The target was the glycine cleavage system H protein from Crossiella, possibly a single domain of it. Its site was a stretch of strands and adjoining loops bearing aromatic and charged side chains, and the binder was a nanobody.

Target sequence: MFVDFQTLRFTRDHTWVRHRGDTLRVGLTDVLTRGLTDLVEVGLPPLGGDVHLLAPCGFLATRTWFGDLFAPMSGLVVERNERLFDDPGLIVRDPYDTGWLFEIRTTGDPLLDTLDGADYLELVSQVP

Starting nanobody: DVQLVESGGGLVQPGGSLRLSCAASGFTISKYNMGWFRQAPGKEREFIGAIFVIGGSTYYEVSEKGRFTISRDNSKNTLYLQMNSLRPEDTAVYYCAAQDSRRLASGELYWGQGTLVTVSS

In silico complex, binder last:
Amino acid sequence: MFVDFQTLRFTRDHTWVRHRGDTLRVGLTDVLTRGLTDLVEVGLPPLGGDVHLLAPCGFLATRTWFGDLFAPMSGLVVERNERLFDDPGLIVRDPYDTGWLFEIRTTGDPLLDTLDGADYLELVSQVP
Amino acid sequence: DVQLVESGGGLVQPGGSLRLSCAASGFTISKYNMGWFRQAPGKEREFIGAIFVIGGSTYYEVSEKGRFTISRDNSKNTLYLQMNSLRPEDTAVYYCAAQDSRRLASGELYWGQGTLVTVSS
């Protein structure tokens, strides 16, 4: 899958945001998901609930680790990827398409503290 | 000094119940994400479930049907794992884990030493 980073916004918590009409779709970047090969569960914010910029809104769990899922912006959750409850591995296998997490509708200031693709690539660049 | 000490393990018959405790010191458990893992002999460690500071209680039971319940008593600074309807395949070393819930999402886990649960068949 080719990913056009110019059409996405990113956070330092390794989330991406894509516009979908009146809503914003949220997922995790392959930089983060590369380390989640044994992902066993994901907790998503409730449908119809509020999420808050840079606040915990869910969780990720692997066989050996757990951690918070952070919201990239404030808004109302209008869609969730229900496939993840039976197949959380989609997040790792296809992070930018079928592995999306949830969609939100925002009515306030959008996308504060987000990065464009160039700035995100600079943030995550490293040589193993 | 952050320490986690699990206790309450032992030998139990199939179908029985057991409550594990994880006494924490050096931090206040209400400010940390807390969870349980287990590792059976010869197997990989696996996640059981966790309680997160924000968003309420959450747990996941691998190959289980809601037999396990995670809870905490903040006044005793202790995390619990209640295990019911135990089976021989639940035999494992059970580990408590704690995570400082900070904006850096990849926070490392602090681990206890583990407590052995044996379900005899």
């Amino acid at each position: 899958m080719f990913v056009d980073f110019q059409t996405l916004r990113f956070t330092r918590d390794h989330t991406w945001v894509r516009h979908r009409g009146d809503t914003l779709r949220v997922g995790l970047t392959d930089v983060l998901t590369r380390g989640l090969t044994d992902l066993v569960e994901v907790g998503l914010p409730p449908l119809g609930g509020d999420v808050h910029l840079l606040a915990p809104c869910g969780f990720l769990a692997t066989r050996t680790w757990f951690g918070d899922l952070f919201a990239p912006m404030s808004g109302l959750v209008v869609e969730r990827n229900e496939r993840l409850f039976d197949d959380p591995g989609l997040i790792v296998r296809d992070p930018y398409d079928t592995g999306w997490l949830f969609e939100i509708r925002t009515t306030g200031d959008p996308l504060l503290d987000t990065l464009d693709g160039a700035d995100y690539l600079e943030l995550v660049s490293q040589v193993p | 000094d952050v320490q986690l000490v699990e206790s309450g393990g032992g030998l139990v018959q199939p179908g029985g119940s057991l409550r594990l405790s994880c006494a924490a010191s050096g931090f206040t458990i209400s400010k940390y994400n807390m969870g349980w893992f287990r590792q059976a002999p010869g197997k990989e460690r696996e996640f059981i479930g966790a309680i997160f500071v924000i968003g309420g209680s959450t747990y996941y039971e691998v190959s289980e049907k809601g037999r396990f319940t995670i809870s905490r008593d903040n006044s005793k600074n202790t995390l619990y794992l209640q295990m019911n309807s135990l089976r021989p395949e639940d035999t494992a070393v059970y580990y408590c884990a704690a995570q400082d819930s900070r904006r850096l999402a990849s926070g490392e886990l602090y681990w206890g030493q583990g407590t052995l649960v044996t379900v005899s068949s």

Numbering runs sequentially along each chain, without an antibody scheme. All structures and outcomes were computed predictions, and nothing was measured in a laboratory. Each mutant was made from, and compared with, the best design so far, called the incumbent.

The first mutant combined A105T, G107Y and L109F in CDR3. A105 had grazed target D13 and F70, the G107 backbone had hydrogen-bonded to target W65, and L109 had rested on target W65 and F66. Predicted binding was much weaker. No reliable pose emerged, so crowding near these aromatics was only a possible explanation.

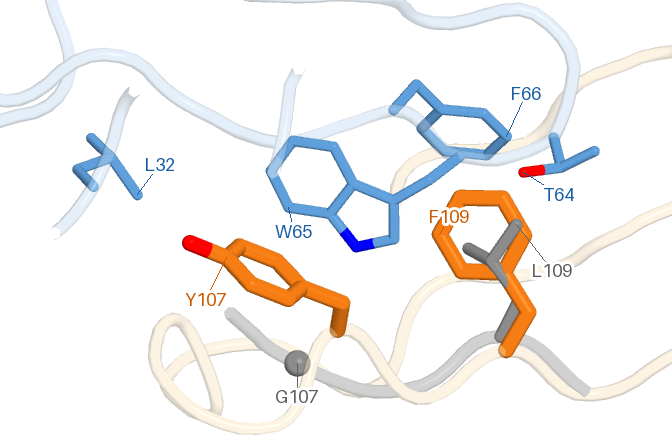
G107Y and L109F on the earlier pose near target W65 and F66, with old side chains gray, new ones orange and target residues blue. These views use one predicted model apiece and draw its polar contacts as dashes; the discussion ignores those that don't recur across predictions.

N33S shortened a CDR1 residue that lay against target F66 and hydrogen-bonded to target D68. This mutant was a better predicted binder and became the incumbent. Serine kept both interactions while the pose shifted, adding hydrogen bonds from binder T58 to target E41 and binder Y60 to target R63. The smaller side chain probably let the nanobody settle more favorably.

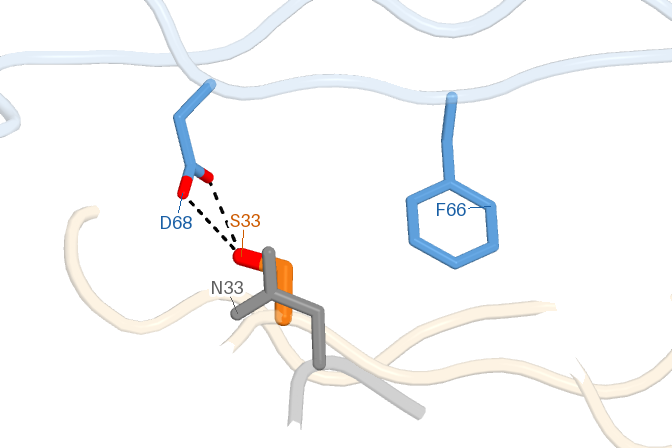
N33S beside target F66 and D68.

S33I replaced that serine, the partner of target F66 and D68, while R102L replaced an arginine that brushed target F70. Predicted binding was sharply reduced, and the complex could not be modelled confidently. Isoleucine lacks a hydroxyl to offer the aspartate, a plausible cause, though R102L may have contributed.

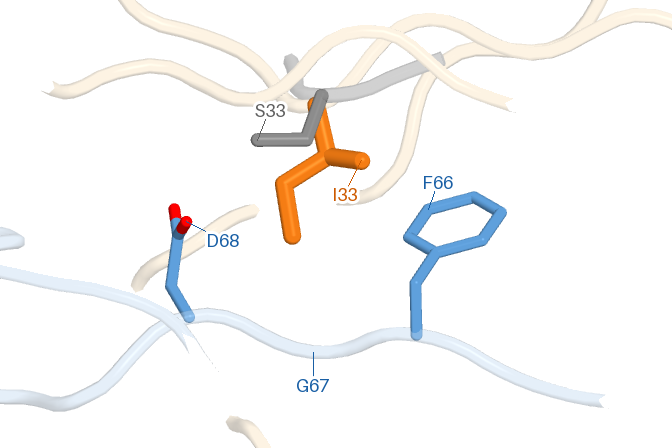
S33I with target F66, G67 and D68.

R103Y and G107I altered an arginine salt-bridged to target D13 and the glycine bonded to target W65. The pair was expected to hurt binding greatly. Y103 lay against target R12, and I107 kept the backbone bond while touching target L32 and W65. This packing apparently could not repay the loss of the salt bridge and of the hydrogen bonds to target E41 and R63.

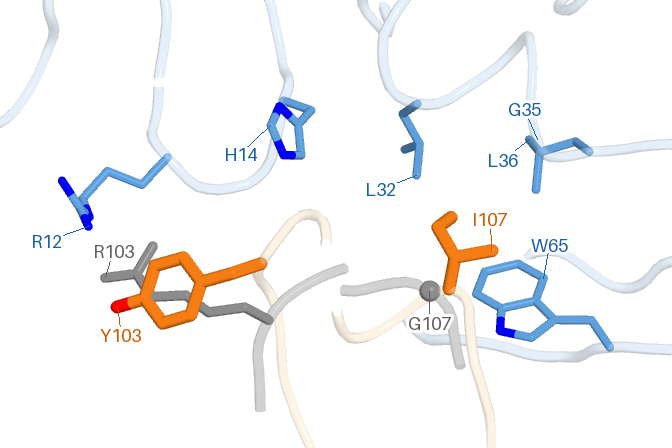
R103Y and G107I near target R12, L32 and W65, with the old binder laid onto the new pose.

G35R and A105P changed small residues that lightly touched target F66 and D13, respectively. The result was a far poorer predicted binder, with no dependable pose. Arginine may have lacked room, or proline may have distorted CDR3.

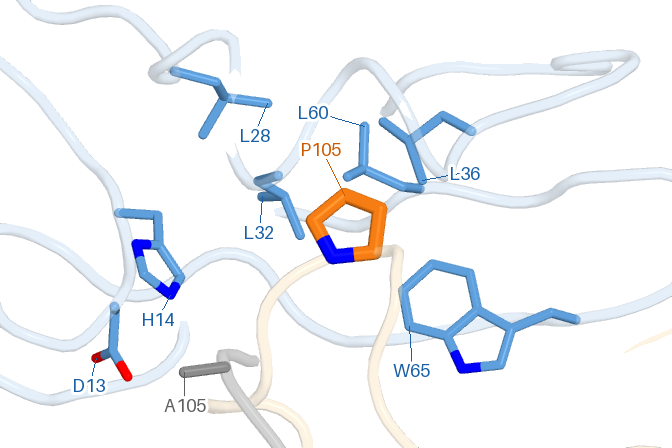
A105P on the earlier pose near target D13, H14 and W65.

F52S, I54F and L109I came together. F52 had leaned on target F59 and F66, I54 on target P56 and C57, and L109 on target W65 and F66. Predicted binding was weaker. I109 kept its partners, but S52 and F54 met only target P56, and binder F47 lost its backbone bond to target R63. Removing the ring at binder position 52 was a likely, though not isolated, cause.

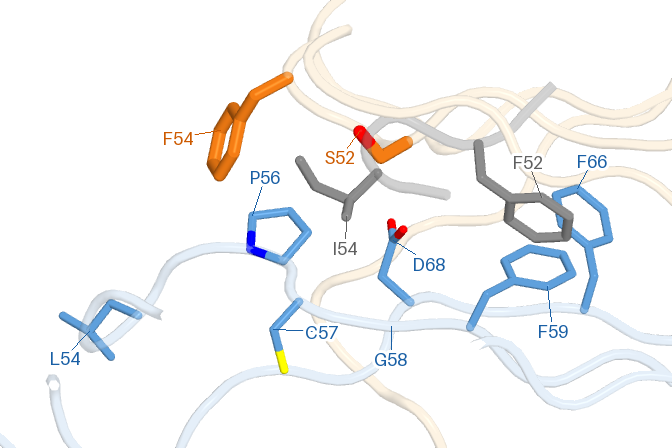
F52S and I54F with target P56, C57, F59 and F66.

L104P and A105G changed neighbors in CDR3, where leucine contacted target L32 and alanine skimmed target D13. Predicted binding improved, and both mutations were carried forward. P104 nestled against target D13, L54 and F70, while G105 made no lasting contact. Binder Q99 gained a hydrogen bond to the target F66 backbone, and binder S101 one to target D68. A rigid proline beside a flexible glycine may have turned the loop into a better fit.

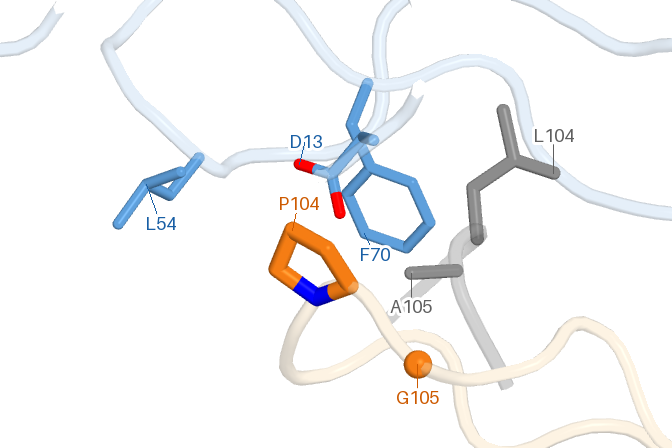
L104P and A105G near target D13, L54 and F70, with the old binder laid onto the new pose.

S57T added a methyl group to a CDR2 serine at the fringe of target E41 and F59. Predicted binding was essentially unchanged, and the incumbent stayed. Threonine found no steady partner, suggesting that this side chain contributed little.

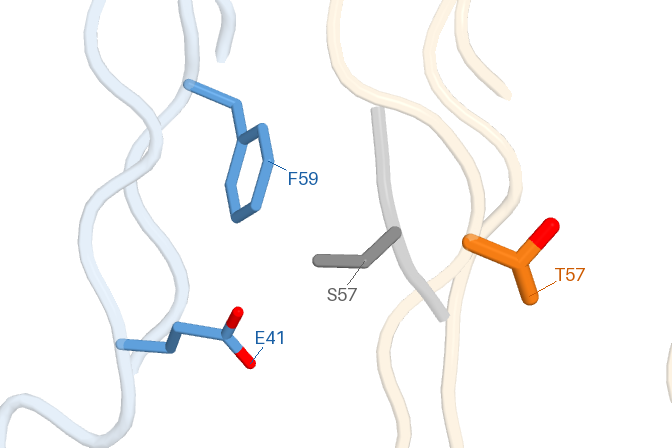
S57T near target E41 and F59.

Another CDR2 mutant carried G56A, S57I and Y59F. G56 had just reached target F59, S57 had grazed target E41 and F59, and binder Y59 had lain on target V40 and E41. Together they were expected to help, and all three entered the incumbent. A56 now pressed on target F59, whereas binder I57 and F59 had no persistent contacts. The alanine methyl offered the simplest explanation, but it was never tested alone.

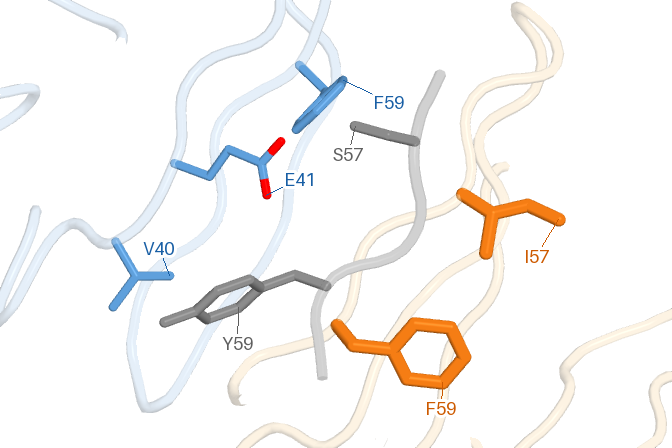
Binder Y59F and S57I near target V40, E41 and F59.

V53T and Q99H replaced a valine resting on target P56 and a glutamine that touched target G67 and hydrogen-bonded to the backbone of target F66 and D68. Predicted binding was reduced. Histidine made broad contacts, including bonds to target D68, but lost the bond to target F66, and threonine scarcely reached target P56. Either loss could have outweighed the added contacts.

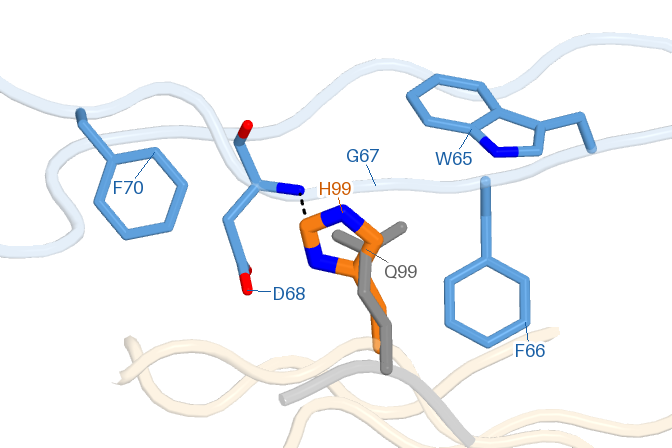
Q99H among target F66, G67, D68 and F70.

S33F put a ring in place of the serine bonded to target D68. Predicted binding was far weaker, and no trustworthy pose was found. Together with the asparagine and isoleucine variants, this suggested a tight space best suited to a small hydrogen-bond donor.

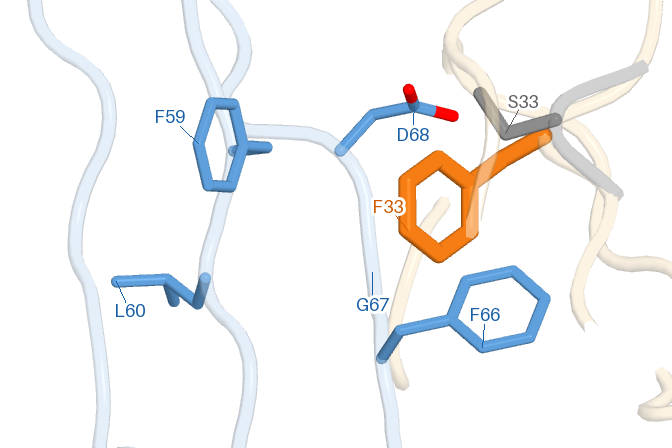
S33F on the earlier pose near target F59, F66 and D68.

G35A and S101D changed the glycine bordering target F66 and another serine bonded to target D68. This mutant was a much poorer predicted binder. A35 met target F66, but D101 had no stable contact, and binder P104 left target L54. Repulsion between the aspartates was a reasonable inference, although crowding by alanine could not be excluded.

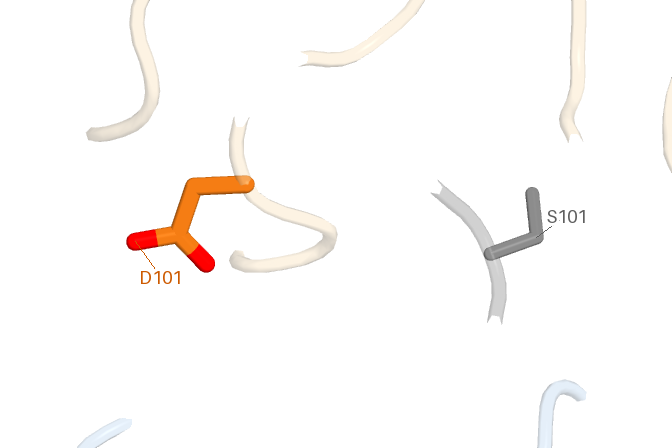
S101D, with the old binder laid onto the new pose and no target residue close enough to draw.

F52V shrank the side chain spanning target F59 and F66. On its own, it greatly reduced predicted binding. Valine touched target G58 and F59 but not F66, and the pose shifted, breaking the bond from binder T58 to target E41. The ring seemed to brace CDR2 across both aromatics. The contacts did not explain why the earlier mutant containing F52S had suffered less.

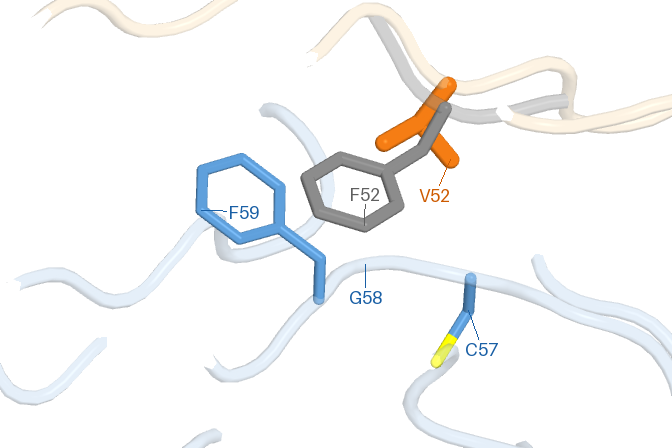
F52V near target C57, G58 and F59, with the old binder laid onto the new pose.

I54V and P104I altered an isoleucine lying along target P56, C57 and G58 and the proline against target D13, L54 and F70. The combination was expected to hurt. Valine preserved its contacts, but I104 only brushed target D13, and the bonds from binder Q99 to target F66 and binder S101 to target D68 disappeared. Those bonds had been gained with L104P and A105G, supporting a loop-shaping role for proline.

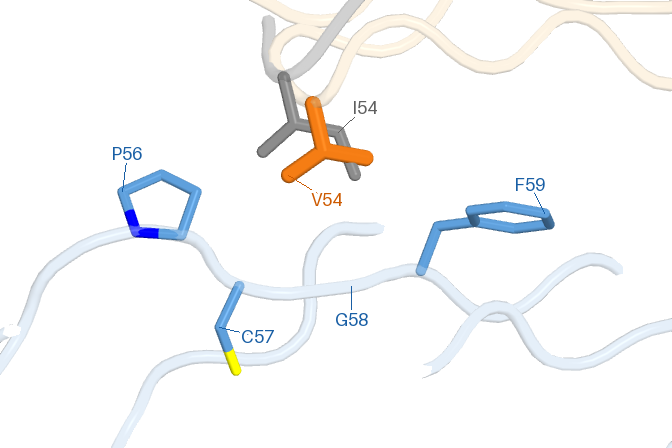
I54V along target P56, C57, G58 and F59.

A98W, S101Y and L109M changed an alanine marginally touching target F66, the serine bonded to target D68, and the leucine on target W65 and F66. Predicted binding fell steeply. M109 kept its partners and W98 found none, while Y101 traded the hydrogen bond for contact with target F70. Binder G107 also lost its bond to target W65, so the added bulk may have displaced CDR3.

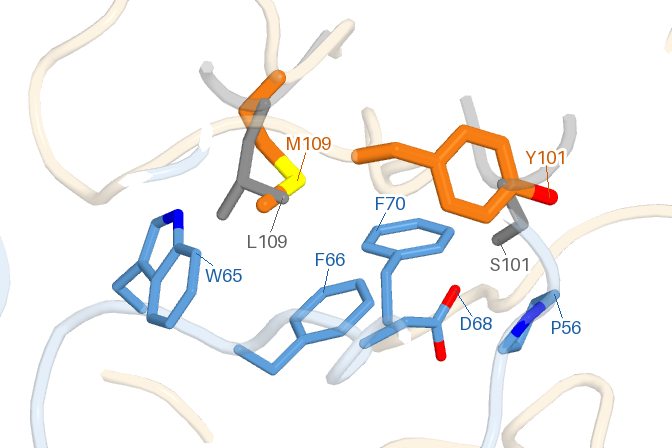
L109M and S101Y with target W65, F66, D68 and F70.

D100G removed a side chain in only glancing contact with target D68 and F70. Predicted binding was weaker. Glycine made no steady contact, and binder S101 and P104 parted from target D68 and L54, respectively. The aspartate had perhaps helped hold the loop in shape.

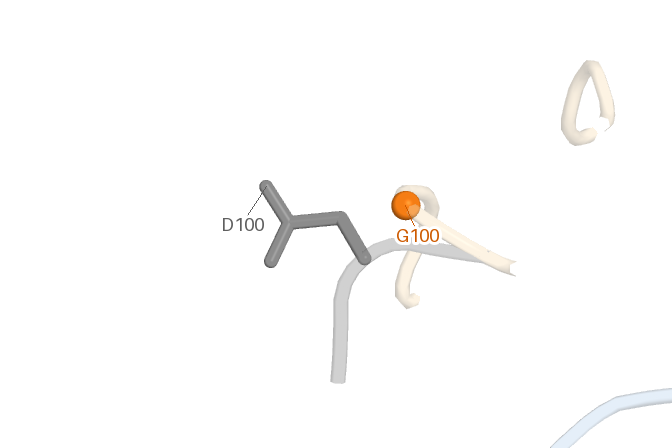
D100G, with no target residue close enough to draw.

The best design overall carried N33S, G56A, S57I, Y59F, L104P and A105G. It was a far better predicted binder than the starting nanobody, with a confidently modelled interface.

Final nanobody: DVQLVESGGGLVQPGGSLRLSCAASGFTISKYSMGWFRQAPGKEREFIGAIFVIGAITFYEVSEKGRFTISRDNSKNTLYLQMNSLRPEDTAVYYCAAQDSRRPGSGELYWGQGTLVTVSS

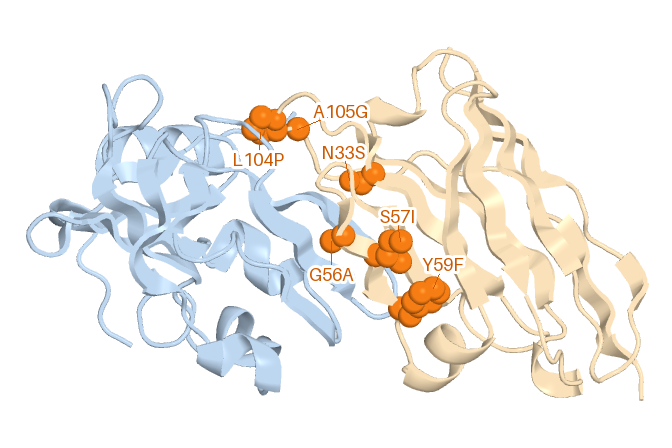
The final complex, with the target pale blue, the binder pale orange and side chains that differ from the start as orange spheres.

The predictions favored a binder that covered target F59, W65 and F66 with nonpolar groups. Binder F37, F47, A50, A56, A97 and L109 shared this task with F52, where the ring was preferred. Binder V53 and I54 extended the cover to target P56. Around this patch, binder T58 hydrogen-bonded to target E41, and binder E44 and E46 formed salt bridges with target R63, though none of these three was varied.

The predictions also favored small hydroxyl side chains at binder positions 33 and 101 facing target D68, glutamine at 99 against the target backbone, and a CDR3 retaining D100, P104 and G105. They disfavored bulk at binder position 33, a smaller residue at 52 and glycine at 100. On the less certain evidence of combined mutations, they also argued against an acidic or large residue at 101 and against enlarging binder G35 or G107.